Researcher: A proline on one of the target's loops lies against both chains of this antibody Fv. The target is an HK97 gp10 family phage protein from Streptomyces, and the site also includes helical residues.

Target sequence: MDVNETRDEYVERFRALAREGLDALFAAGRLPGLVGGRLERFTVVAEEASVHAETRFSYRGRRFRYERQIWPPDFPLEIKTALYVEHLRERVLTGRYDAGGEDPGGEIDL

Starting Fv, numbered sequentially along each chain: VH: EVQLLESGGDLIQPGGSLRLSCAASGVDLYYNEMSWVRQAPGKGLEWVSIIKLAGITEYADSVKGRFTISRDNSKNTLYLQMHSLRAEDTAVYYCARSELFGPMDVWGKGTTVTVSS VL: DIVMTQSPSFLSASVGDRVTITCRASQGIDISLAWYQQKPGKAPKLLIQAASTLQSGVPSRFSGSGSGTEFTLTISSLQPEDFATYYCQQYYLKPWTFGQGTKVEIK

Folding the sequences together gives this model.
Amino acid sequence: MDVNETRDEYVERFRALAREGLDALFAAGRLPGLVGGRLERFTVVAEEASVHAETRFSYRGRRFRYERQIWPPDFPLEIKTALYVEHLRERVLTGRYDAGGEDPGGEIDL
Amino acid sequence: EVQLLESGGDLIQPGGSLRLSCAASGVDLYYNEMSWVRQAPGKGLEWVSIIKLAGITEYADSVKGRFTISRDNSKNTLYLQMHSLRAEDTAVYYCARSELFGPMDVWGKGTTVTVSS
Amino acid sequence: DIVMTQSPSFLSASVGDRVTITCRASQGIDISLAWYQQKPGKAPKLLIQAASTLQSGVPSRFSGSGSGTEFTLTISSLQPEDFATYYCQQYYLKPWTFGQGTKVEIK
């Protein structure tokens, strides 16, 4: 973890790197990705003591929401960004969004 | 140049324990995913375990509960602690590096574990 | 677990032959398929990742194709150093799994 990086610097770099990773995840024929999926929204929301990243997307006819806290950081930026993208992918592909993960509006919380 | 060197393979009796090591150079294990893959004599390759970024671990069902993958970042060394060894664990054990989202692109030379009475 | 099935398991060929090895996944794995070459007493060597992307230093006579559940490795003109065992491997989901291998021997 880079102890000299400010919150704003960390968040902005996270936003850019995570978006790049998410774009690659949904791009056809690039990575072990979510073929046929579509990224719908990626936002980073600051609260008083924390910052959260939220991703909304569709895959195989289902809509998903994925949210994780990114500040305060528990890992260096590159690792945190990689974990965000990989965890999203793995949760979708393993189907670990059981009955308790379904949103009443038809959106699945990951 | 990334290089991996396994050690610690031995002849051991069923029920025994053994710890394998994999010394890495040219790469920082903290920023990489590392796997163990084994190959029984005359047989194919079997993925055994991975330690992912942030220390998250996964195991093949055949070794779950008996083997533990770990690393010591200060020594840049990967470990496989094996317990309750069985004859079917007899194999050459390779350590391998993968980049995130990639396959295993760097392999060690292997170390041989023989479990026999 | 995703089962990877190679065919043939065993193949006899001459230098200069075109060799094709197939690999089938028990479920869709997109392009998350690697090919390895292994010679006796040696560690596997990665040849191809992402179904068709050659690793640096791998001769252009090697090529890969496929997506979803069906994949092929082709050697366009077999050379003496290509006699080895070839493995496909999915890295789509853990546990990662290999095909059973295809041994290519001199005829």
């Amino acid at each position: 973890m880079d102890v000299n990086e400010t919150r704003d610097e960390y968040v902005e770099r996270f936003r850019a790197l995570a978006r790049e990773g998410l774009d690659a995840l949904f791009a056809a024929g690039r990575l072990p990705g979510l073929v046929g999926g579509r990224l719908e929204r990626f936002t980073v929301v600051a609260e008083e003591a924390s910052v959260h990243a939220e991703t909304r997307f569709s895959y195989r006819g289902r809509r998903f929401r994925y949210e994780r806290q990114i500040w305060p950081p528990d890992f260096p930026l590159e690792i945190k960004t990689a974990l965000y993208v990989e965890h999203l992918r793995e949760r979708v592909l393993t189907g670990r969004y059981d009955a308790g993960g379904e949103d009443p509006g038809g959106e699945i919380d990951l | 140049e990334v290089q991996l060197l396994e050690s610690g393979g031995d002849l051991i009796q069923p029920g025994g324990s053994l710890r394998l090591s994999c010394a890495a150079s040219g790469v920082d294990l903290y920023y990489n995913e590392m796997s163990w893959v084994r190959q029984a004599p005359g047989k194919g390759l079997e993925w055994v375990s991975i330690i992912k970024l942030a220390g998250i671990t996964e195991y093949a069902d055949s070794v779950k509960g008996r083997f533990t993958i770990s690393r010591d970042n200060s020594k840049n060394t990967l470990y496989l602690q094996m317990h309750s060894l069985r004859a079917e664990d007899t194999a050459v054990y390779y350590c391998a590096r993968s980049e995130l989202f990639g396959p295993m692109d760097v392999w060690g030379k292997g170390t041989t574990v023989t479990v026999s009475s | 677990d995703i089962v990877m099935t190679q065919s043939p398991s065993f193949l006899s060929a001459s230098v200069g032959d075109r060799v094709t090895i197939t690999c089938r996944a028990s479920q869709g794995i997109d392009i998350s398929l690697a090919w390895y070459q292994q010679k006796p007493g040696k560690a596997p060597k990665l040849l191809i990742q992402a179904a068709s992307t050659l690793q640096s230093g791998v001769p252009s006579r090697f090529s890969g194709s496929g997506s979803g559940t069906e994949f092929t490795l082709t050697i366009s003109s077999l050379q003496p150093e290509d006699f080895a065992t070839y493995y496909c491997q999915q890295y789509y989901l853990k546990p990662w799994t290999f095909g059973q291998g295809t041994k290519v021997e001199i005829k």

Modeller: That proline is target Pro32. Every structure and outcome here is computed, with none measured at the bench. Each mutant is compared with the parent, the best design so far.

Researcher: Heavy-chain Leu53, in CDR-H2, grazes target Ile79, Ala82 and Leu83. Evaluate the effect of methionine in its place.

Modeller: Predicted affinity falls sharply. The mutant has no reliable placement on the target, so its contacts cannot be read. A longer, unbranched side chain may fit this spot poorly.

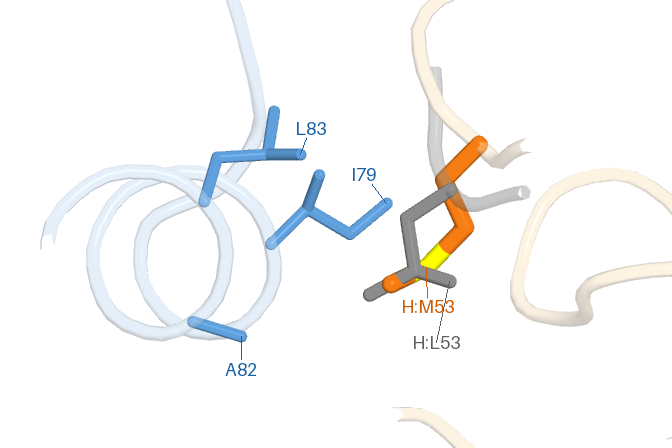
Methionine (orange) in place of heavy-chain Leu53 (gray), with target Ile79, Ala82 and Leu83 (blue). These views use one predicted model apiece and draw its polar contacts as dashes; the text follows the consensus of the predictions, so the two can differ.

Researcher: Heavy-chain Leu100, in CDR-H3, rests against target Ala82 and Glu86. How would binding shift with isoleucine in its place?

Modeller: It is predicted to strengthen, and this mutant becomes the parent. Isoleucine meets the same residues, so the contacts don't explain the gain. Branching nearer the backbone may fit the helix surface better.

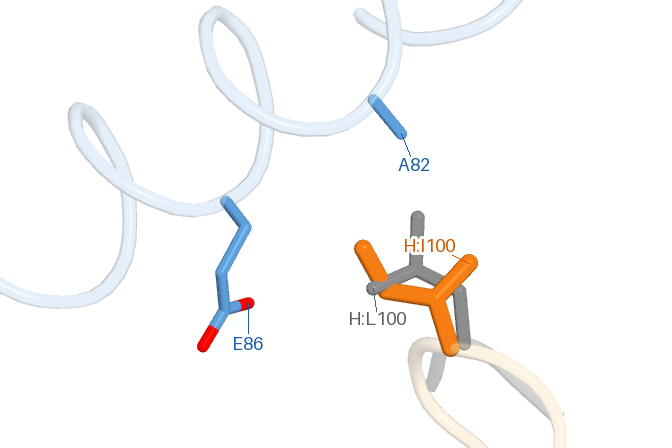
Isoleucine in place of heavy-chain Leu100, with target Ala82 and Glu86.

Researcher: Light-chain Tyr92, in CDR-L3, lies against target Leu93 and makes a backbone hydrogen bond to target Arg89. Does binding survive phenylalanine in its place?

Modeller: Yes, predicted binding is about the same, and the parent stays. Both interactions persist, suggesting that the hydroxyl adds little.

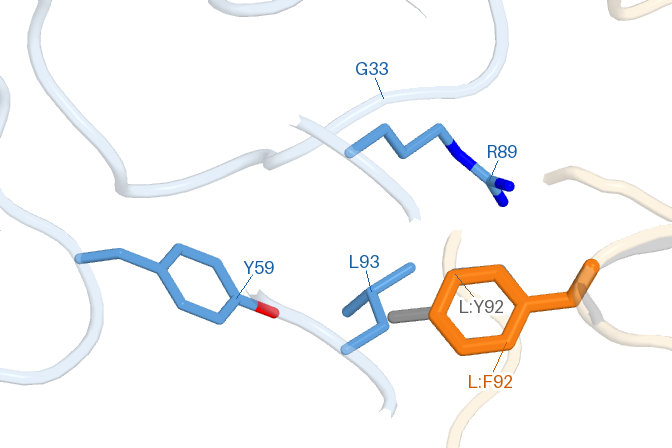
Phenylalanine in place of light-chain Tyr92, with target Gly33, Tyr59, Arg89 and Leu93.

Researcher: Heavy-chain Glu58, in CDR-H2, sits near the like charge of target Glu90. True or false: with histidine in its place, the mutant binds less tightly than the parent.

Modeller: True, by the prediction. Histidine removes the apparent repulsion but makes no lasting target contact. Perhaps the glutamate helps position heavy-chain Lys52, which forms a salt bridge with target Glu90, though the contacts don't establish that.

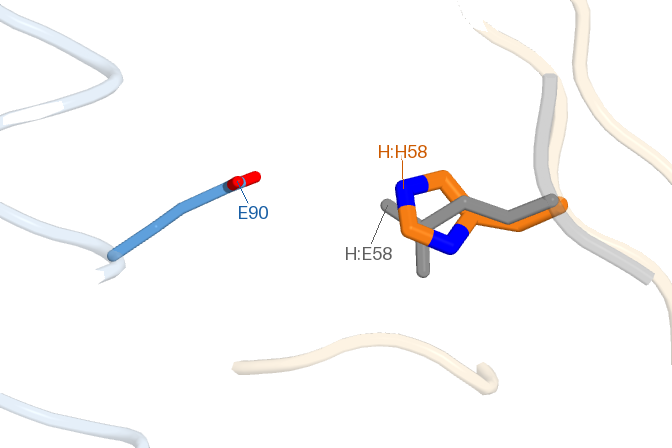
Histidine in place of heavy-chain Glu58, with target Glu90.

Researcher: Heavy-chain Tyr30, in CDR-H1, covers target Pro76 and Ile79. With valine in its place, is binding more or less avid?

Modeller: Less avid, as modelled. Valine only brushes target Ile79 and loses Pro76, although light-chain Leu93 gains contact with target Thr94. Valine is hydrophobic but probably too short to span the patch.

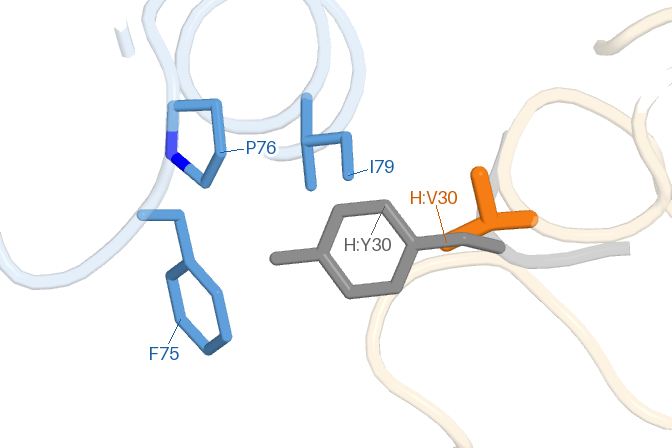
Valine in place of heavy-chain Tyr30, with target Phe75, Pro76 and Ile79.

Researcher: Were the binder to carry asparagine in place of that Tyr30, over target Pro76 and Ile79, how would it fare?

Modeller: Worse than the parent, in the prediction. Asparagine hardly reaches target Ile79. Heavy-chain Leu53 settles against target Leu83, and light-chain Lys94 gains a salt bridge to target Glu90, but these apparently cannot make up for the ring.

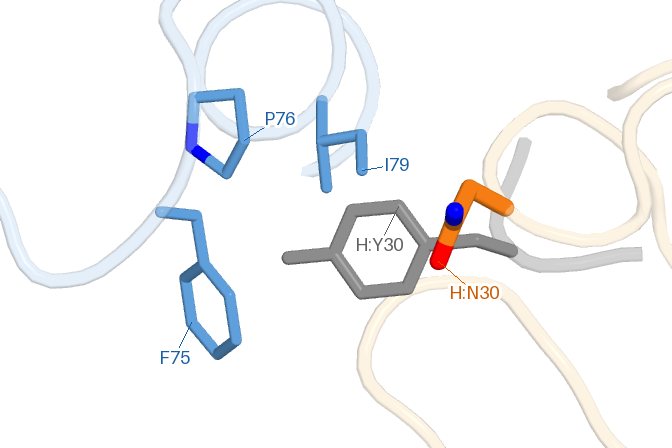
Asparagine in place of heavy-chain Tyr30, with target Phe75, Pro76 and Ile79.

Researcher: Light-chain Ser32, in CDR-L1, presses against target Pro32. What does glycine in its place do to affinity?

Modeller: Predicted affinity increases, and this mutant becomes the parent, keeping heavy-chain Ile100. Glycine itself scarcely meets the proline, but its neighbours gain. Light-chain Asp30 gives up target Val35 and hydrogen-bonds to the backbone of target Gly33. Light-chain Ile31 adds target Leu31, and light-chain Tyr92 adds target Pro32. Removing the side chain probably lets the loops nest more closely.

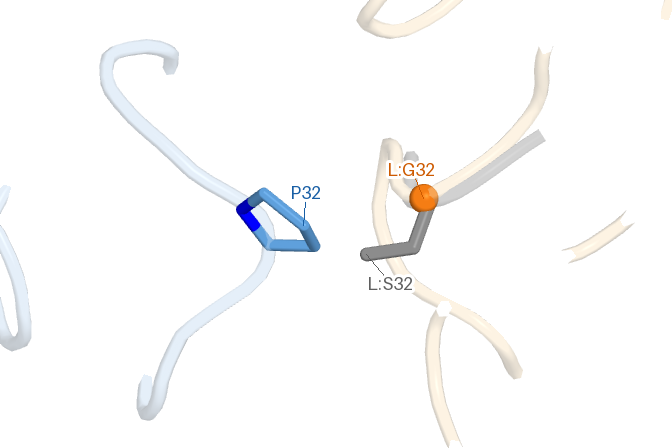
Glycine in place of light-chain Ser32, with target Pro32.

Researcher: In this parent, heavy-chain Leu53 leans on target Leu83. How would binding shift with alanine in its place?

Modeller: It is predicted to weaken greatly. Alanine only skims target Phe75 and Leu83, and neighbouring heavy-chain Ala54 loses its hold on target Phe75. Since methionine also fares badly, leucine's particular size and shape seem to matter.

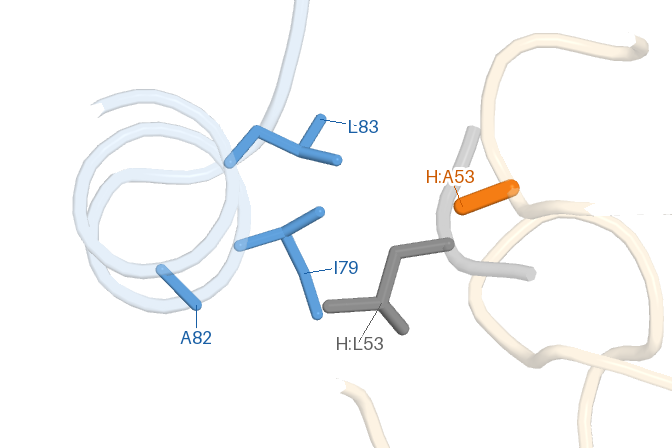
Alanine in place of heavy-chain Leu53, with target Ile79, Ala82 and Leu83.

Researcher: Light-chain Tyr91, in CDR-L3, sits against target Pro32. Does binding survive alanine in its place?

Modeller: No, predicted binding drops steeply. Alanine makes only glancing contact with the proline. Aromatic rings pair well with proline rings, and a methyl group probably leaves that surface uncovered.

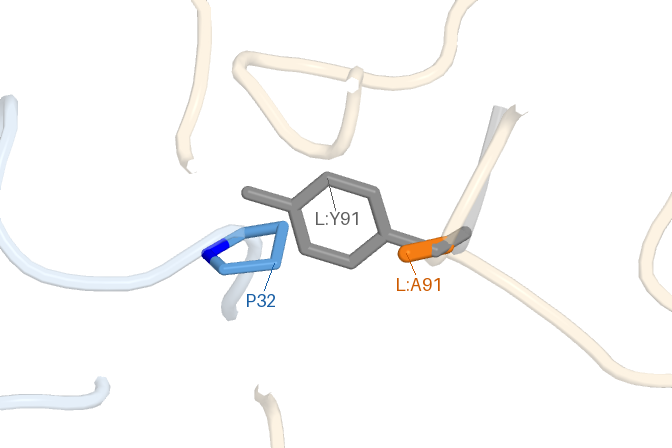
Alanine in place of light-chain Tyr91, with target Pro32.

Researcher: Heavy-chain Tyr30 still covers target Pro76 and Ile79. True or false: proline in its place gives looser binding than the parent.

Modeller: True, the computed binding is weaker. Like valine and asparagine, proline keeps only a faint touch on target Ile79. Lack of reach is the likely common cause.

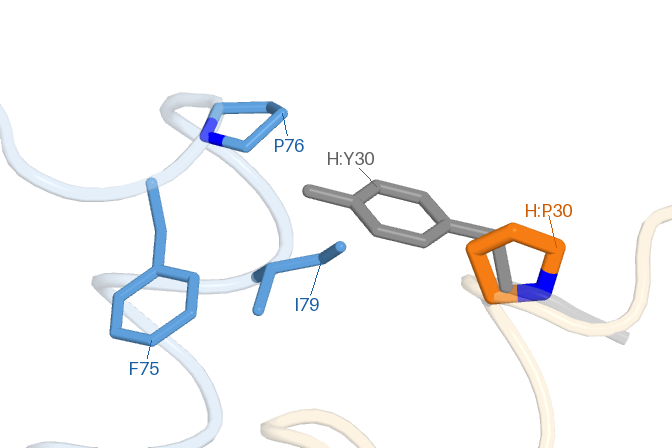
Proline in place of heavy-chain Tyr30, with target Phe75, Pro76 and Ile79.

Researcher: With aspartate in place of light-chain Tyr91, the ring against target Pro32, is binding more or less avid?

Modeller: Less avid in the prediction, though the drop is smaller than with alanine. Aspartate grazes target Pro32 and Arg89, while light-chain Asp30 regains target Val35. The arginine's opposite charge may soften the loss of the ring.

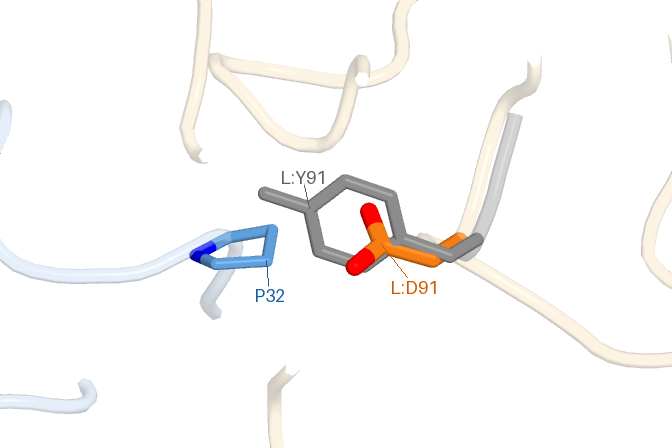
Aspartate in place of light-chain Tyr91, with target Pro32.

Researcher: Light-chain Ile31, in CDR-L1, lies along target Gly29, Leu31 and Pro32. How would the binder fare with threonine in its place?

Modeller: It is expected to do worse than the parent. Threonine just brushes target Gly29 and Leu31, and light-chain Asp30 trades its hydrogen bond to target Gly33 for contact with target Val35. A smaller, more polar side chain seems to loosen the fit between the loops.

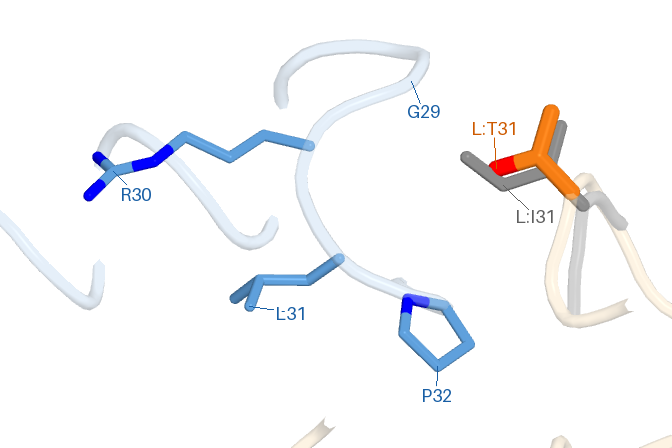
Threonine in place of light-chain Ile31, with target Gly29, Arg30, Leu31 and Pro32.

Researcher: Evaluate asparagine in place of heavy-chain Tyr30, over target Pro76 and Ile79, now that the parent has light-chain Gly32.

Modeller: Predicted affinity decreases, this time by a large margin. Asparagine again hardly reaches target Ile79. Heavy-chain Tyr31 picks up target Glu78 and light-chain Asp30 picks up target Val35. The missing ring probably accounts for the loss, but the contacts don't explain why it is larger here.

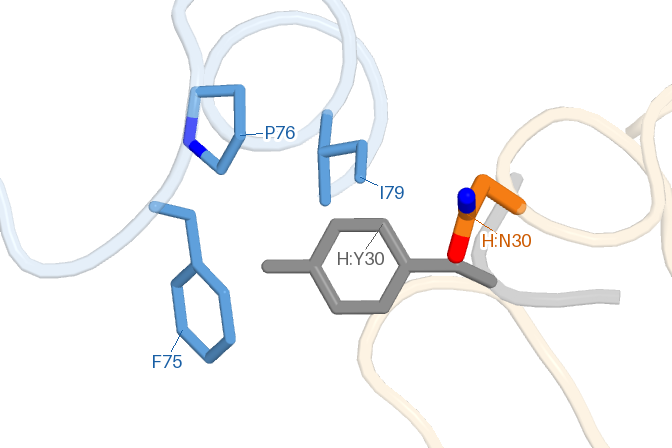
Asparagine in place of heavy-chain Tyr30, with target Phe75, Pro76 and Ile79.

Researcher: Light-chain Tyr92 now meets target Pro32 and Leu93 and keeps its backbone hydrogen bond to target Arg89. How would binding shift with proline in its place?

Modeller: It is predicted to weaken severely, and no trustworthy bound arrangement emerges. Proline removes the aromatic ring and restricts the backbone, which could disturb the hydrogen bond. Phenylalanine, tolerated earlier, does neither.

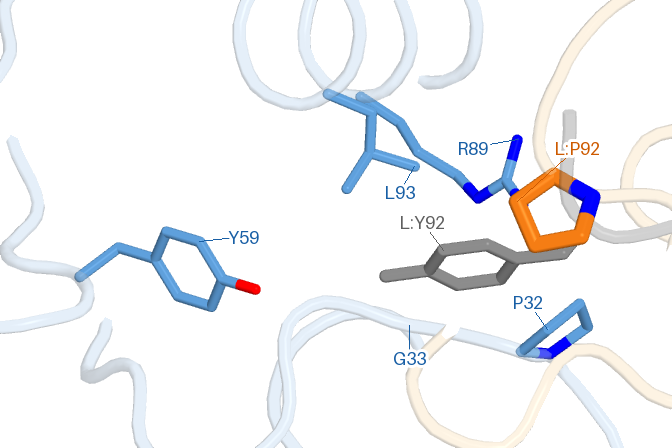
Proline in place of light-chain Tyr92, with target Pro32, Gly33, Tyr59, Arg89 and Leu93.

Researcher: Heavy-chain Ile56, in CDR-H2, lightly touches target His87. Does binding survive leucine in its place?

Modeller: Yes, predicted binding is essentially unchanged, and the parent stays. Leucine has no persistent target contact, so the original touch probably contributes little.

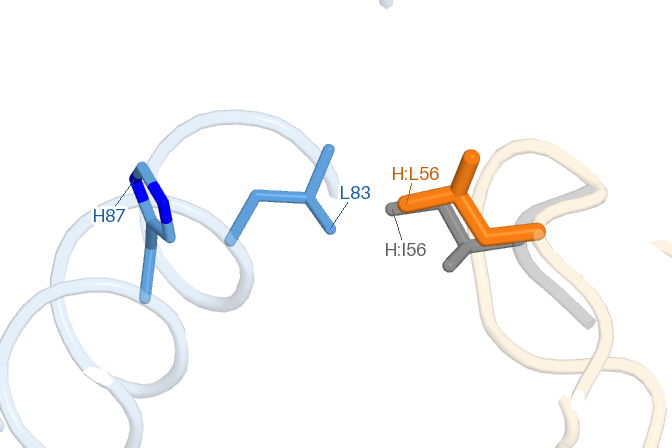
Leucine in place of heavy-chain Ile56, with target Leu83 and His87.

Researcher: Which design is best overall?

Modeller: The one with isoleucine in place of heavy-chain Leu100 and glycine in place of light-chain Ser32. Its predicted binding is far better than the starting design's, although confidence in the modelled interface is moderate.

Its sequence: VH: EVQLLESGGDLIQPGGSLRLSCAASGVDLYYNEMSWVRQAPGKGLEWVSIIKLAGITEYADSVKGRFTISRDNSKNTLYLQMHSLRAEDTAVYYCARSEIFGPMDVWGKGTTVTVSS VL: DIVMTQSPSFLSASVGDRVTITCRASQGIDIGLAWYQQKPGKAPKLLIQAASTLQSGVPSRFSGSGSGTEFTLTISSLQPEDFATYYCQQYYLKPWTFGQGTKVEIK

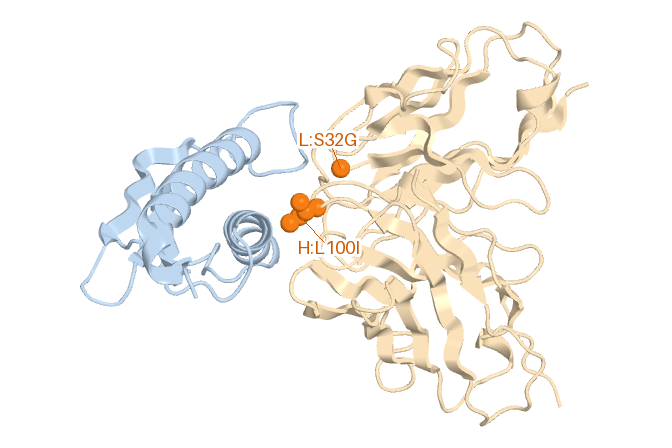
The final complex, with the target pale blue, the binder pale orange and the changed side chains as orange spheres.

Researcher: What does this target want from a binder?

Modeller: The predictions favor close, largely nonpolar cover of two surfaces. On the helical side, they favor a large ring at heavy-chain 30 over target Pro76 and Ile79, leucine at heavy-chain 53 against target Leu83, and isoleucine at heavy-chain 100 against target Ala82 and Glu86. Heavy-chain Phe101 bridges helix and loop, and heavy-chain Lys52 pairs with target Glu90, though no mutant tests either.

Around target Pro32, they favor glycine at light-chain 32, hydrophobic isoleucine at light-chain 31, and aromatic rings at light-chain 91 and 92, with the backbone hydrogen bond to target Arg89 preserved.

They argue against smaller replacements for those rings, methionine or alanine at heavy-chain 53, threonine at light-chain 31 and proline at light-chain 92. They also favor keeping heavy-chain Glu58 over histidine, despite the like charge beside it.